Substitutions in a minibinder against a GRAM domain-containing protein

The starting design is an 82-residue helical minibinder that lays its second and third helices across strands and loops of a GRAM domain-containing protein from Weeksellaceae. All structures and binding effects described here are computer predictions, not bench measurements.

Target sequence, possibly a single domain of the protein: MENFHTQSGGLILGAIRMTSPLAQIVIREDSLIINHSLFFKLVFTSEDIIDIIPNYDFFEKGVVIKHNKSKYNSKIIFRTFKPDKLIEEIKKTGFF

Starting design: HSKKNFERLERIFKKGEKDFKKFKKKHPKLKDLVNMLIAEARFVYAVLKNEYERTGELPEKKVKLFEKLVKNQMKELEMAAQ

Computed backbone of the complex, before any changes:
Amino acid sequence: MENFHTQSGGLILGAIRMTSPLAQIVIREDSLIINHSLFFKLVFTSEDIIDIIPNYDFFEKGVVIKHNKSKYNSKIIFRTFKPDKLIEEIKKTGFF
Amino acid sequence: HSKKNFERLERIFKKGEKDFKKFKKKHPKLKDLVNMLIAEARFVYAVLKNEYERTGELPEKKVKLFEKLVKNQMKELEMAAQ
């Protein structure tokens, strides 16, 4: 069985807000990747991650990626209406 | 084909702008959110238009991506107005 999850959504990256479906998250056992459909990719290993937590605020609803990768903006939220479901899927991959 | 795809992209964008402006007038408390979403749509439209003008190519899937973007933006506005 593949230990892998992907879904589309939105993204908050610092002051920049991106509407679904401009972002994709791809989680494997050894990596978490956030792609922008047109422009960029954010790549994390487990060592880069401090915590992955839900945020239920209406305008920033999603999964907060708390990380120590200094070259990326500290404020990263993968926007989804089902943050708990995404966290469950991330745990199933073994990434976190 | 790519010319038709671009004409569709342009129609989606222009209808979207019209709908967002109507929404802003009806819901002035949400004007900052509307302005942010219009700016996002304009930016993505400009990127796709520039690619088409430079290369002559605009795949249908990029038009469908843009259509879904605008649809989701309007959905977000509708939820915010509840």
């Amino acid at each position: 069985m593949e230990n892998f999850h992907t879904q589309s959504g939105g993204l908050i990256l610092g002051a920049i807000r991106m509407t679904s479906p401009l972002a994709q998250i791809v989680i494997r056992e050894d990596s978490l990747i956030i792609n922008h459909s047109l422009f960029f990719k954010l790549v994390f290993t487990s060592e880069d991650i401090i915590d992955i937590i839900p945020n239920y605020d209406f305008f920033e609803k999603g999964v907060v990626i708390k990380h120590n990768k200094s070259k990326y903006n500290s404020k990263i939220i993968f926007r989804t209406f089902k943050p708990d479901k995404l966290i469950e899927e991330i745990k199933k991959t073994g990434f976190f | 084909h790519s010319k038709k795809n671009f004409e569709r992209l342009e129609r989606i964008f222009k209808k979207g702008e019209k709908d967002f402006k109507k929404f802003k007038k009806k819901h002035p408390k949400l004007k900052d959110l509307v302005n942010m979403l219009i700016a996002e749509a304009r930016f993505v439209y400009a990127v796709l238009k520039n690619e088409y003008e430079r290369t002559g190519e605009l795949p249908e899937k990029k038009v469908k991506l843009f259509e879904k973007l605008v649809k989701n933006q309007m959905k977000e506005l509708e939820m915010a107005a509840q």

On binder helix 2, Met36 rests against the target's Arg17, Glu40 hydrogen bonds to its Thr19, and Phe43 and Val47 cover its Leu38–Phe39 patch. Helix 3 follows the target loop from Thr19 to Leu22, pairs Glu76 with the target's Arg17 and Arg79, and ends beside target Phe58, Phe59 and Phe81. Each mutant is made from, and compared with, the best design so far, called the working design.

The first mutant combines E40H in helix 2 with K68D and L69R in helix 3, and scores far below the start. Glu40 had bonded to target Thr19, Lys68 lay on target Pro21, and Leu69 on target Thr19 and Leu22. The model can no longer place the binder reliably, and no single substitution can be blamed.

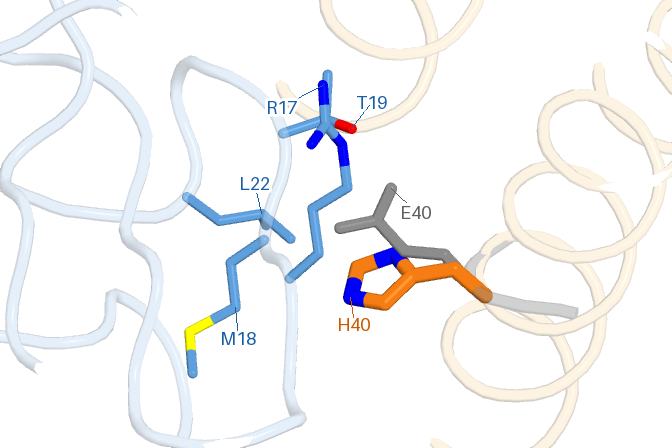
E40H laid onto the earlier pose, with the old side chain gray, the new one orange, and target Arg17, Met18, Thr19 and Leu22 blue. Throughout, dashed lines are the polar contacts of just the one model drawn; the text follows the consensus of the predictions, so the two can differ.

With V47E, in helix 2, the modelled interface deteriorates sharply. Valine sat against the target's Leu38 and Phe39, whereas glutamate yields no convincing complex. That greasy patch probably cannot repay the cost of stripping water from a charged group.

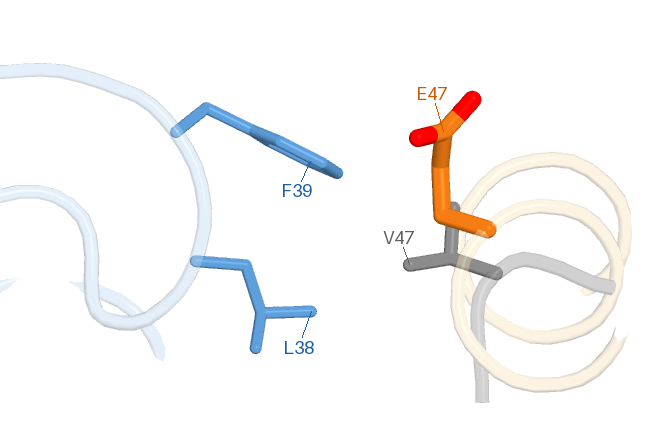
V47E beside target Leu38 and Phe39.

L33F, also in helix 2, outperforms the start in silico. Leucine only grazed the target's Arg17 and Phe59, and the larger phenylalanine settles against both, plausibly because a flat ring suits guanidinium and aromatic neighbours alike. This mutant becomes the working design.

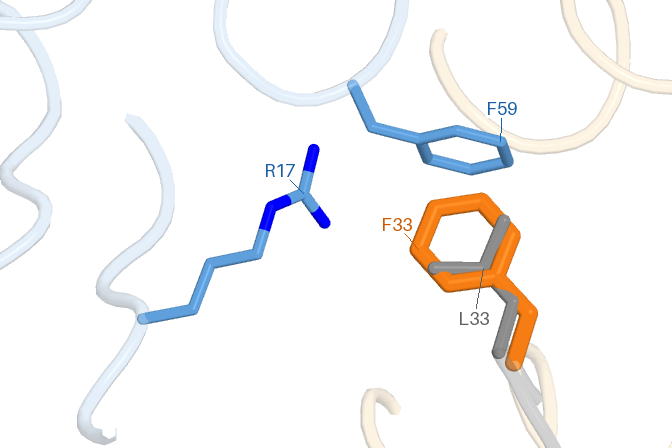
L33F beside target Arg17 and Phe59.

H1S, K22E and L69T together are favored by the calculation, and all are carried forward. Position 1, at the binder's tip, and position 22, in helix 1, make no lasting target contact before or after. In helix 3, the smaller, more polar Thr69 keeps leucine's contacts with target Thr19 and Leu22.

Packing also shifts elsewhere. Binder Glu40, Leu48 and Leu65 gain contact with target Met18, Leu38 and Leu22, respectively, while binder Phe33, Met79 and Ala80 lose target Phe59, Phe81 and Phe58. The binder may have reseated itself, but the credit cannot be divided among the substitutions.

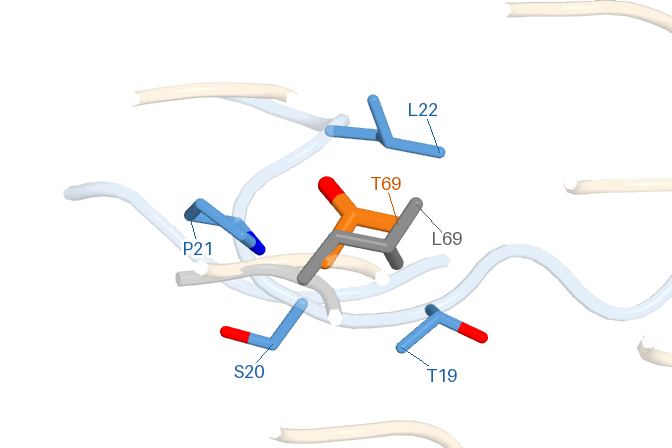
L69T beside target Thr19, Ser20, Pro21 and Leu22.

N72Q, in helix 3, scores far below the working design. Asparagine hydrogen bonded to the backbone of target Ser20; glutamine lies against target Thr19 and Ser20 without that bond, and helix 2 packs differently. The extra methylene probably carries the amide past its partner.

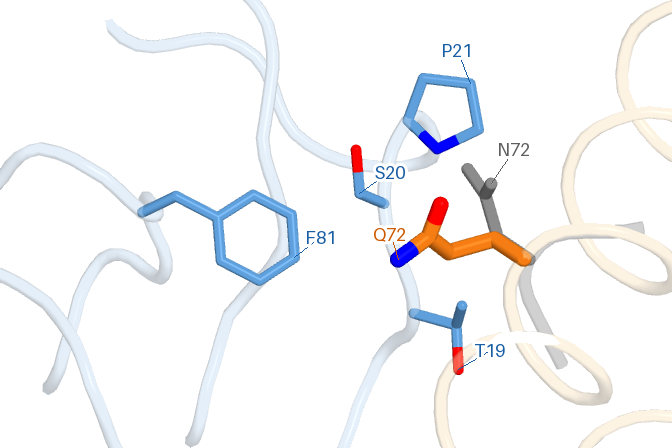
N72Q among target Thr19, Ser20, Pro21 and Phe81.

The helix 2 substitution F43Y underperforms in silico. Either ring meets target Phe39, but binder Glu40 and Val44 lose target Leu22, Val47 trades target Leu38 for Phe39, and Phe33 picks up target Arg17 and Phe59. Accommodating the hydroxyl may nudge the helix into a poorer position.

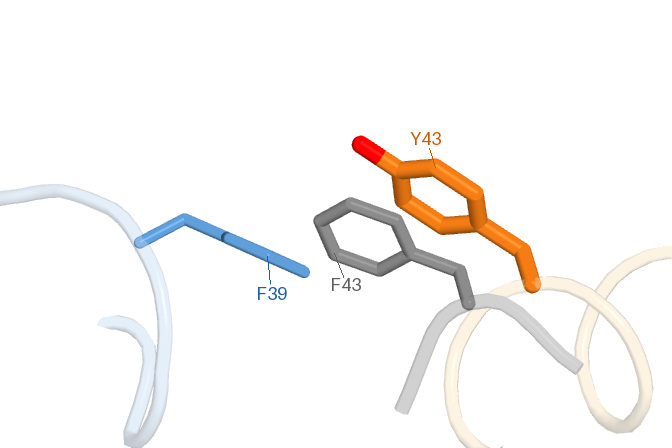
F43Y beside target Phe39.

Combining M36V and V44H in helix 2 with E76K in helix 3 makes binding much less likely, by the model. Met36 had touched target Arg17, Val44 had met target Leu22 and Leu38, and Glu76 had formed salt bridges with target Arg17 and Arg79. No dependable arrangement remains. Charge repulsion at Lys76 is a reasonable suspect, though it is not isolated here.

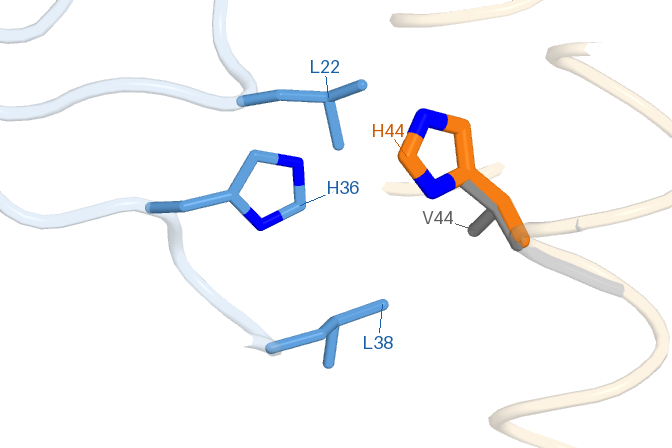
V44H laid onto the earlier pose, with target Leu22, His36 and Leu38.

A80K, near the end of helix 3, is disfavored by the calculation. Alanine and lysine both touch target Phe59, so the contacts do not explain the loss.

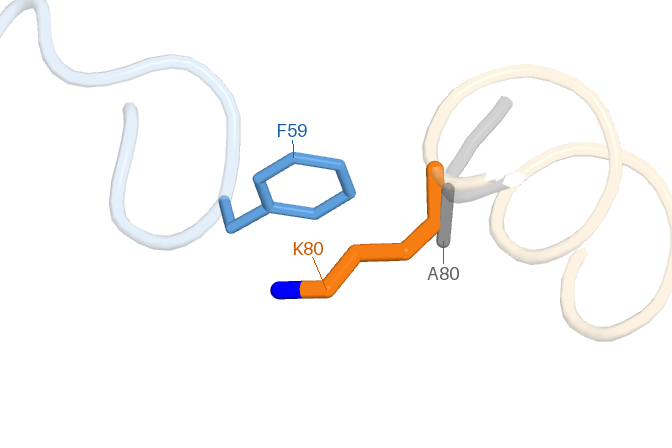
A80K beside target Phe59.

E40R underperforms by a wide margin in silico. Glutamate nestled against the target's Met18, Thr19 and Leu22, hydrogen bonding to both the backbone and side chain of Thr19. With arginine, the binder's placement is uncertain, presumably because a long, positive hydrogen bond donor cannot replace a carboxylate acceptor.

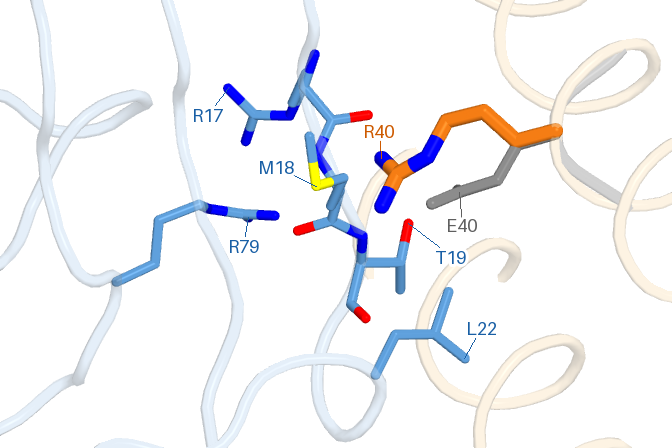
E40R laid onto the earlier pose, with target Arg17, Met18, Thr19, Leu22 and Arg79.

The mutant carrying E40Y, T69M and Q73Y scores far below the working design. The original residues converged on target Thr19 from helices 2 and 3. Enlarging them together may overcrowd that spot, although the predicted complex is too uncertain to show it.

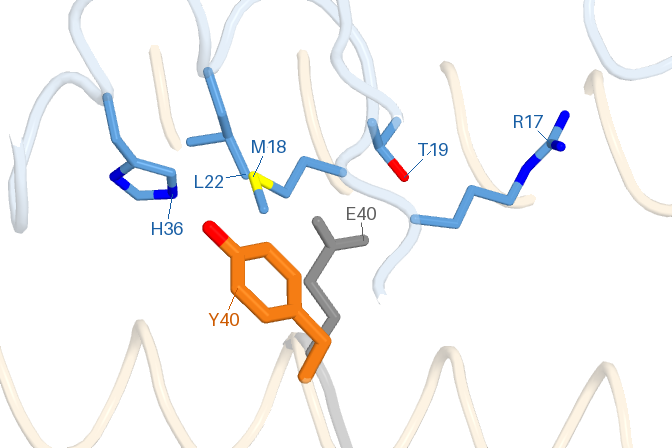
E40Y laid onto the earlier pose, with target Arg17, Met18, Thr19, Leu22 and His36.

E40Y alone is also strongly disfavored by the calculation. Tyrosine still touches target Met18 and Thr19 and finds a hydrogen bond to target His36, but gives up the Thr19 bonds and the Leu22 contact. Binder Leu65 and Thr69 also lose target Pro21 and Leu22, respectively. The new bond, even with extra packing by binder Phe33 and Val47, appears to be poor compensation.

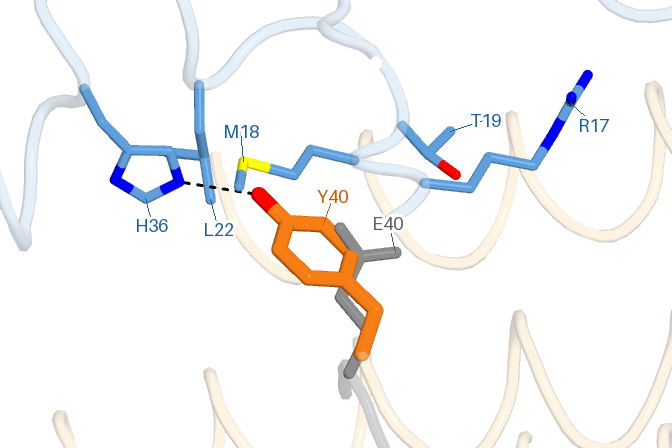
E40Y among target Arg17, Met18, Thr19, Leu22 and His36.

With E40D, E76D and M79E, the modelled interface deteriorates severely, leaving no trustworthy docking. Aspartate keeps the charge but may fall short of target Thr19 at position 40 and of the target arginines at 76. Meanwhile, the methionine that lay on target Phe58 becomes charged, and these effects cannot be separated.

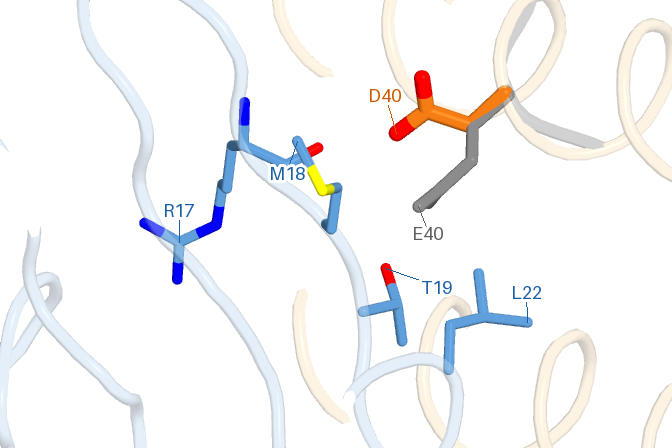
E40D laid onto the earlier pose, with target Arg17, Met18, Thr19 and Leu22.

By itself, M79E in helix 3 scores below the working design. Glutamate only brushes target Phe58, whose ring probably prefers nonpolar methionine, and binder Val44 loses target Leu22. This milder decline suggests that one or both aspartates added to the previous one.

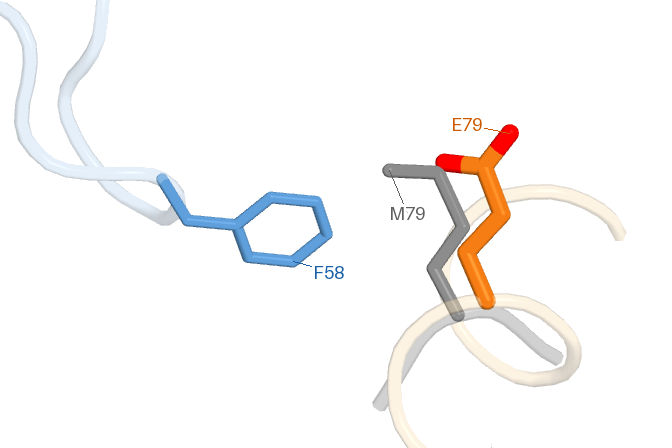
M79E beside target Phe58.

E76W is far less likely to bind, by the model. Bulky, neutral tryptophan cannot form glutamate's salt bridges with target Arg17 and Arg79, and no clear binding mode emerges. Those arginines appear to need an acidic partner.

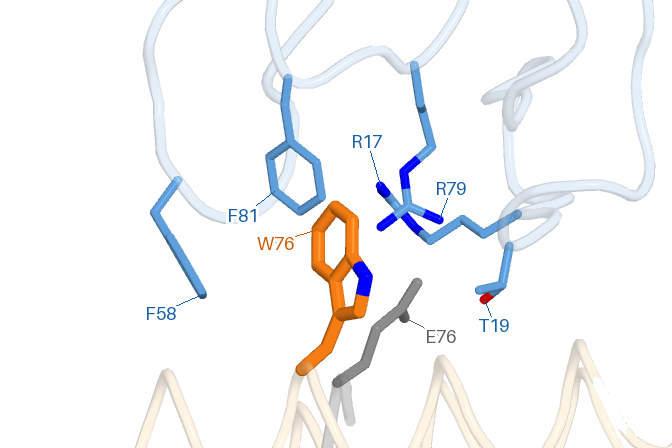
E76W among target Arg17, Thr19, Phe58, Arg79 and Phe81.

With F43L, the modelled interface improves, and the substitution joins the working design. Leucine keeps the contact with target Phe39, which binder Val47 now also reaches, while binder Leu48 eases away from target Leu38. A smaller nonpolar side chain may fit here more comfortably than either phenylalanine or tyrosine.

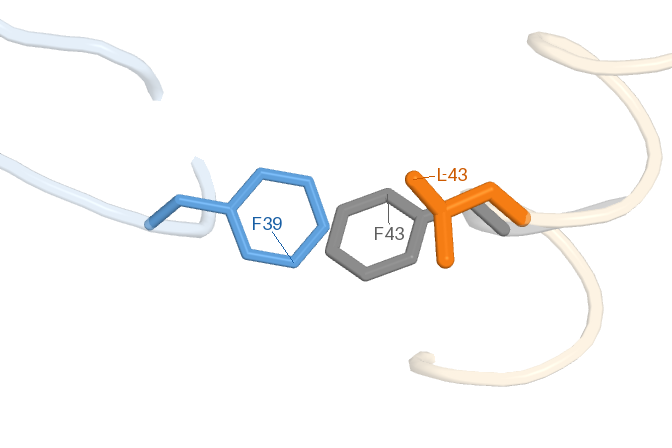
F43L beside target Phe39.

Together, E40K and L48H in helix 2 and Q73F in helix 3 greatly underperform the new working design in silico. Leu48 only skimmed target Leu38, but Glu40 and Gln73 both engaged target Thr19. Disturbing that site may be why the binder finds no settled position, though the individual effects are unresolved.

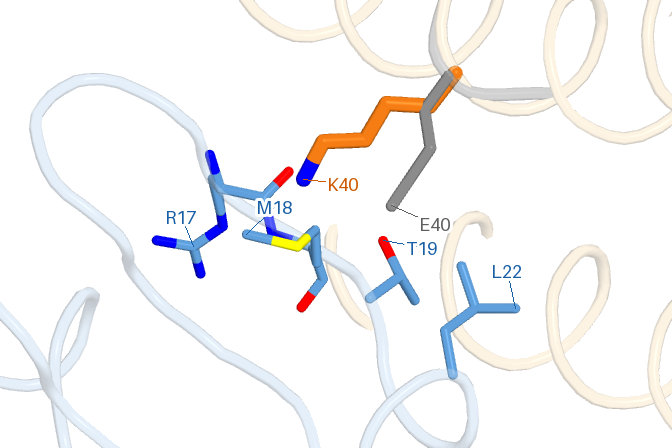
E40K laid onto the earlier pose, with target Arg17, Met18, Thr19 and Leu22.

The calculation disfavors L65T, in helix 3. Leucine covered the target's Pro21 and Leu22, which threonine scarcely reaches. The same exchange preserved contacts at position 69, but here the longer hydrophobic side chain seems to matter.

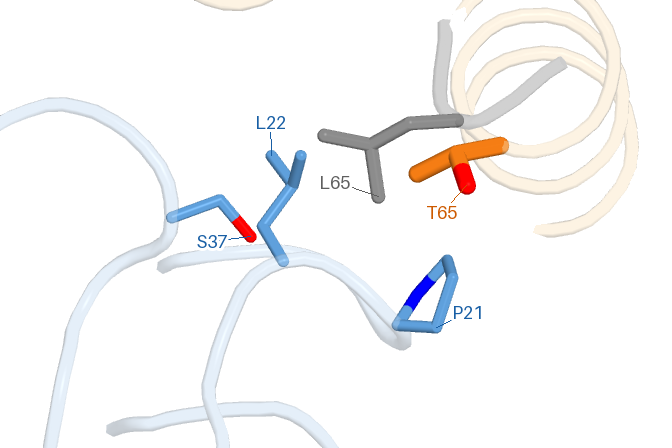
L65T near target Pro21, Leu22 and Ser37.

Q73E scores far below the working design. Glutamine rested on target Thr19, and despite glutamate's similar shape, the model finds no reliable fit. A second negative charge near Thr19, which binder Glu40 already engages, may be costly to bury.

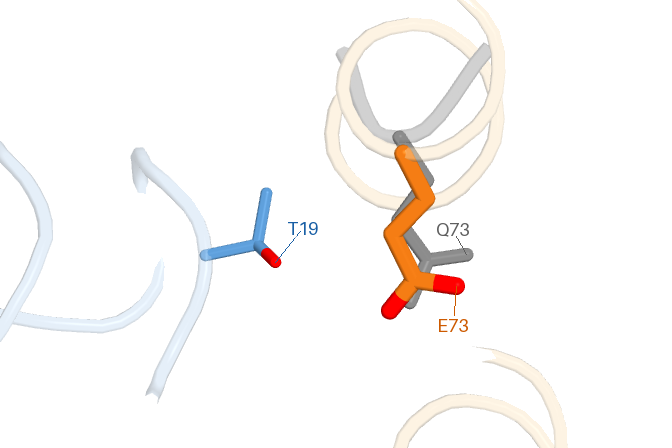
Q73E beside target Thr19.

K68W, in helix 3, is less likely to bind, by the model. Tryptophan lies on target Pro21 just as lysine did, so the contacts offer no clear reason.

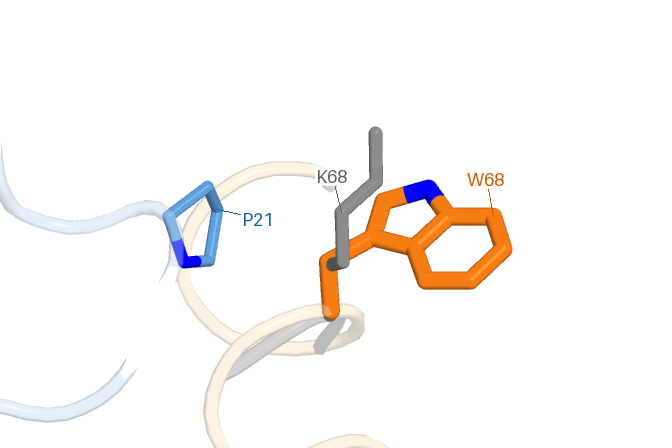
K68W beside target Pro21.

The best design overall is the F43L mutant, which also carries H1S, K22E, L33F and L69T. It scores far above the start, and its interface is predicted with confidence.

Final design: SSKKNFERLERIFKKGEKDFKEFKKKHPKLKDFVNMLIAEARLVYAVLKNEYERTGELPEKKVKLFEKTVKNQMKELEMAAQ

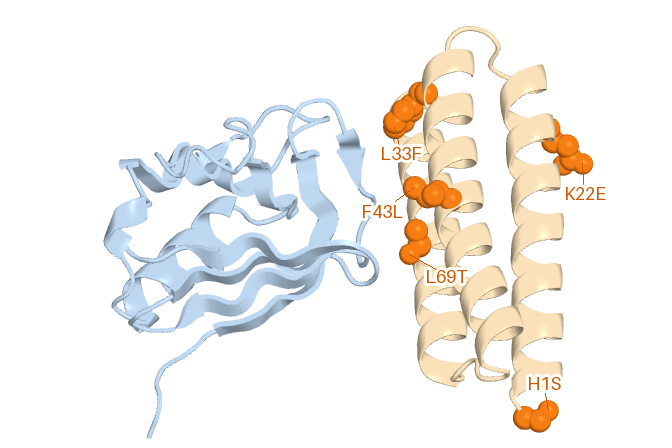
The final complex, with the target pale blue, the binder pale orange, and side chains that differ from the start as orange spheres.

The predictions favor a binder with closely matched polar contacts: Glu40 bonded to target Thr19, neutral Gln73 against that same threonine, Asn72 bonded to the backbone of target Ser20, and Glu76 paired with target Arg17 and Arg79. Around these, they favor modest nonpolar side chains: Leu43, Val44 and Val47 on the target's Leu38–Phe39 patch, Leu65 on its Pro21 and Leu22, and Met79 and Ala80 on its Phe58 and Phe59. Binder Met36, Lys68 and Thr69 complete the surface. Phe33 helped when introduced, although it holds no steady contact in the final model.

The calculations argue against charge at binder positions 47, 73, 79 and 80, tyrosine at 43, threonine at 65 and tryptophan at 68. They weigh heavily against replacing Glu40 or Glu76 with something bulkier, and against lengthening Asn72 by even one carbon.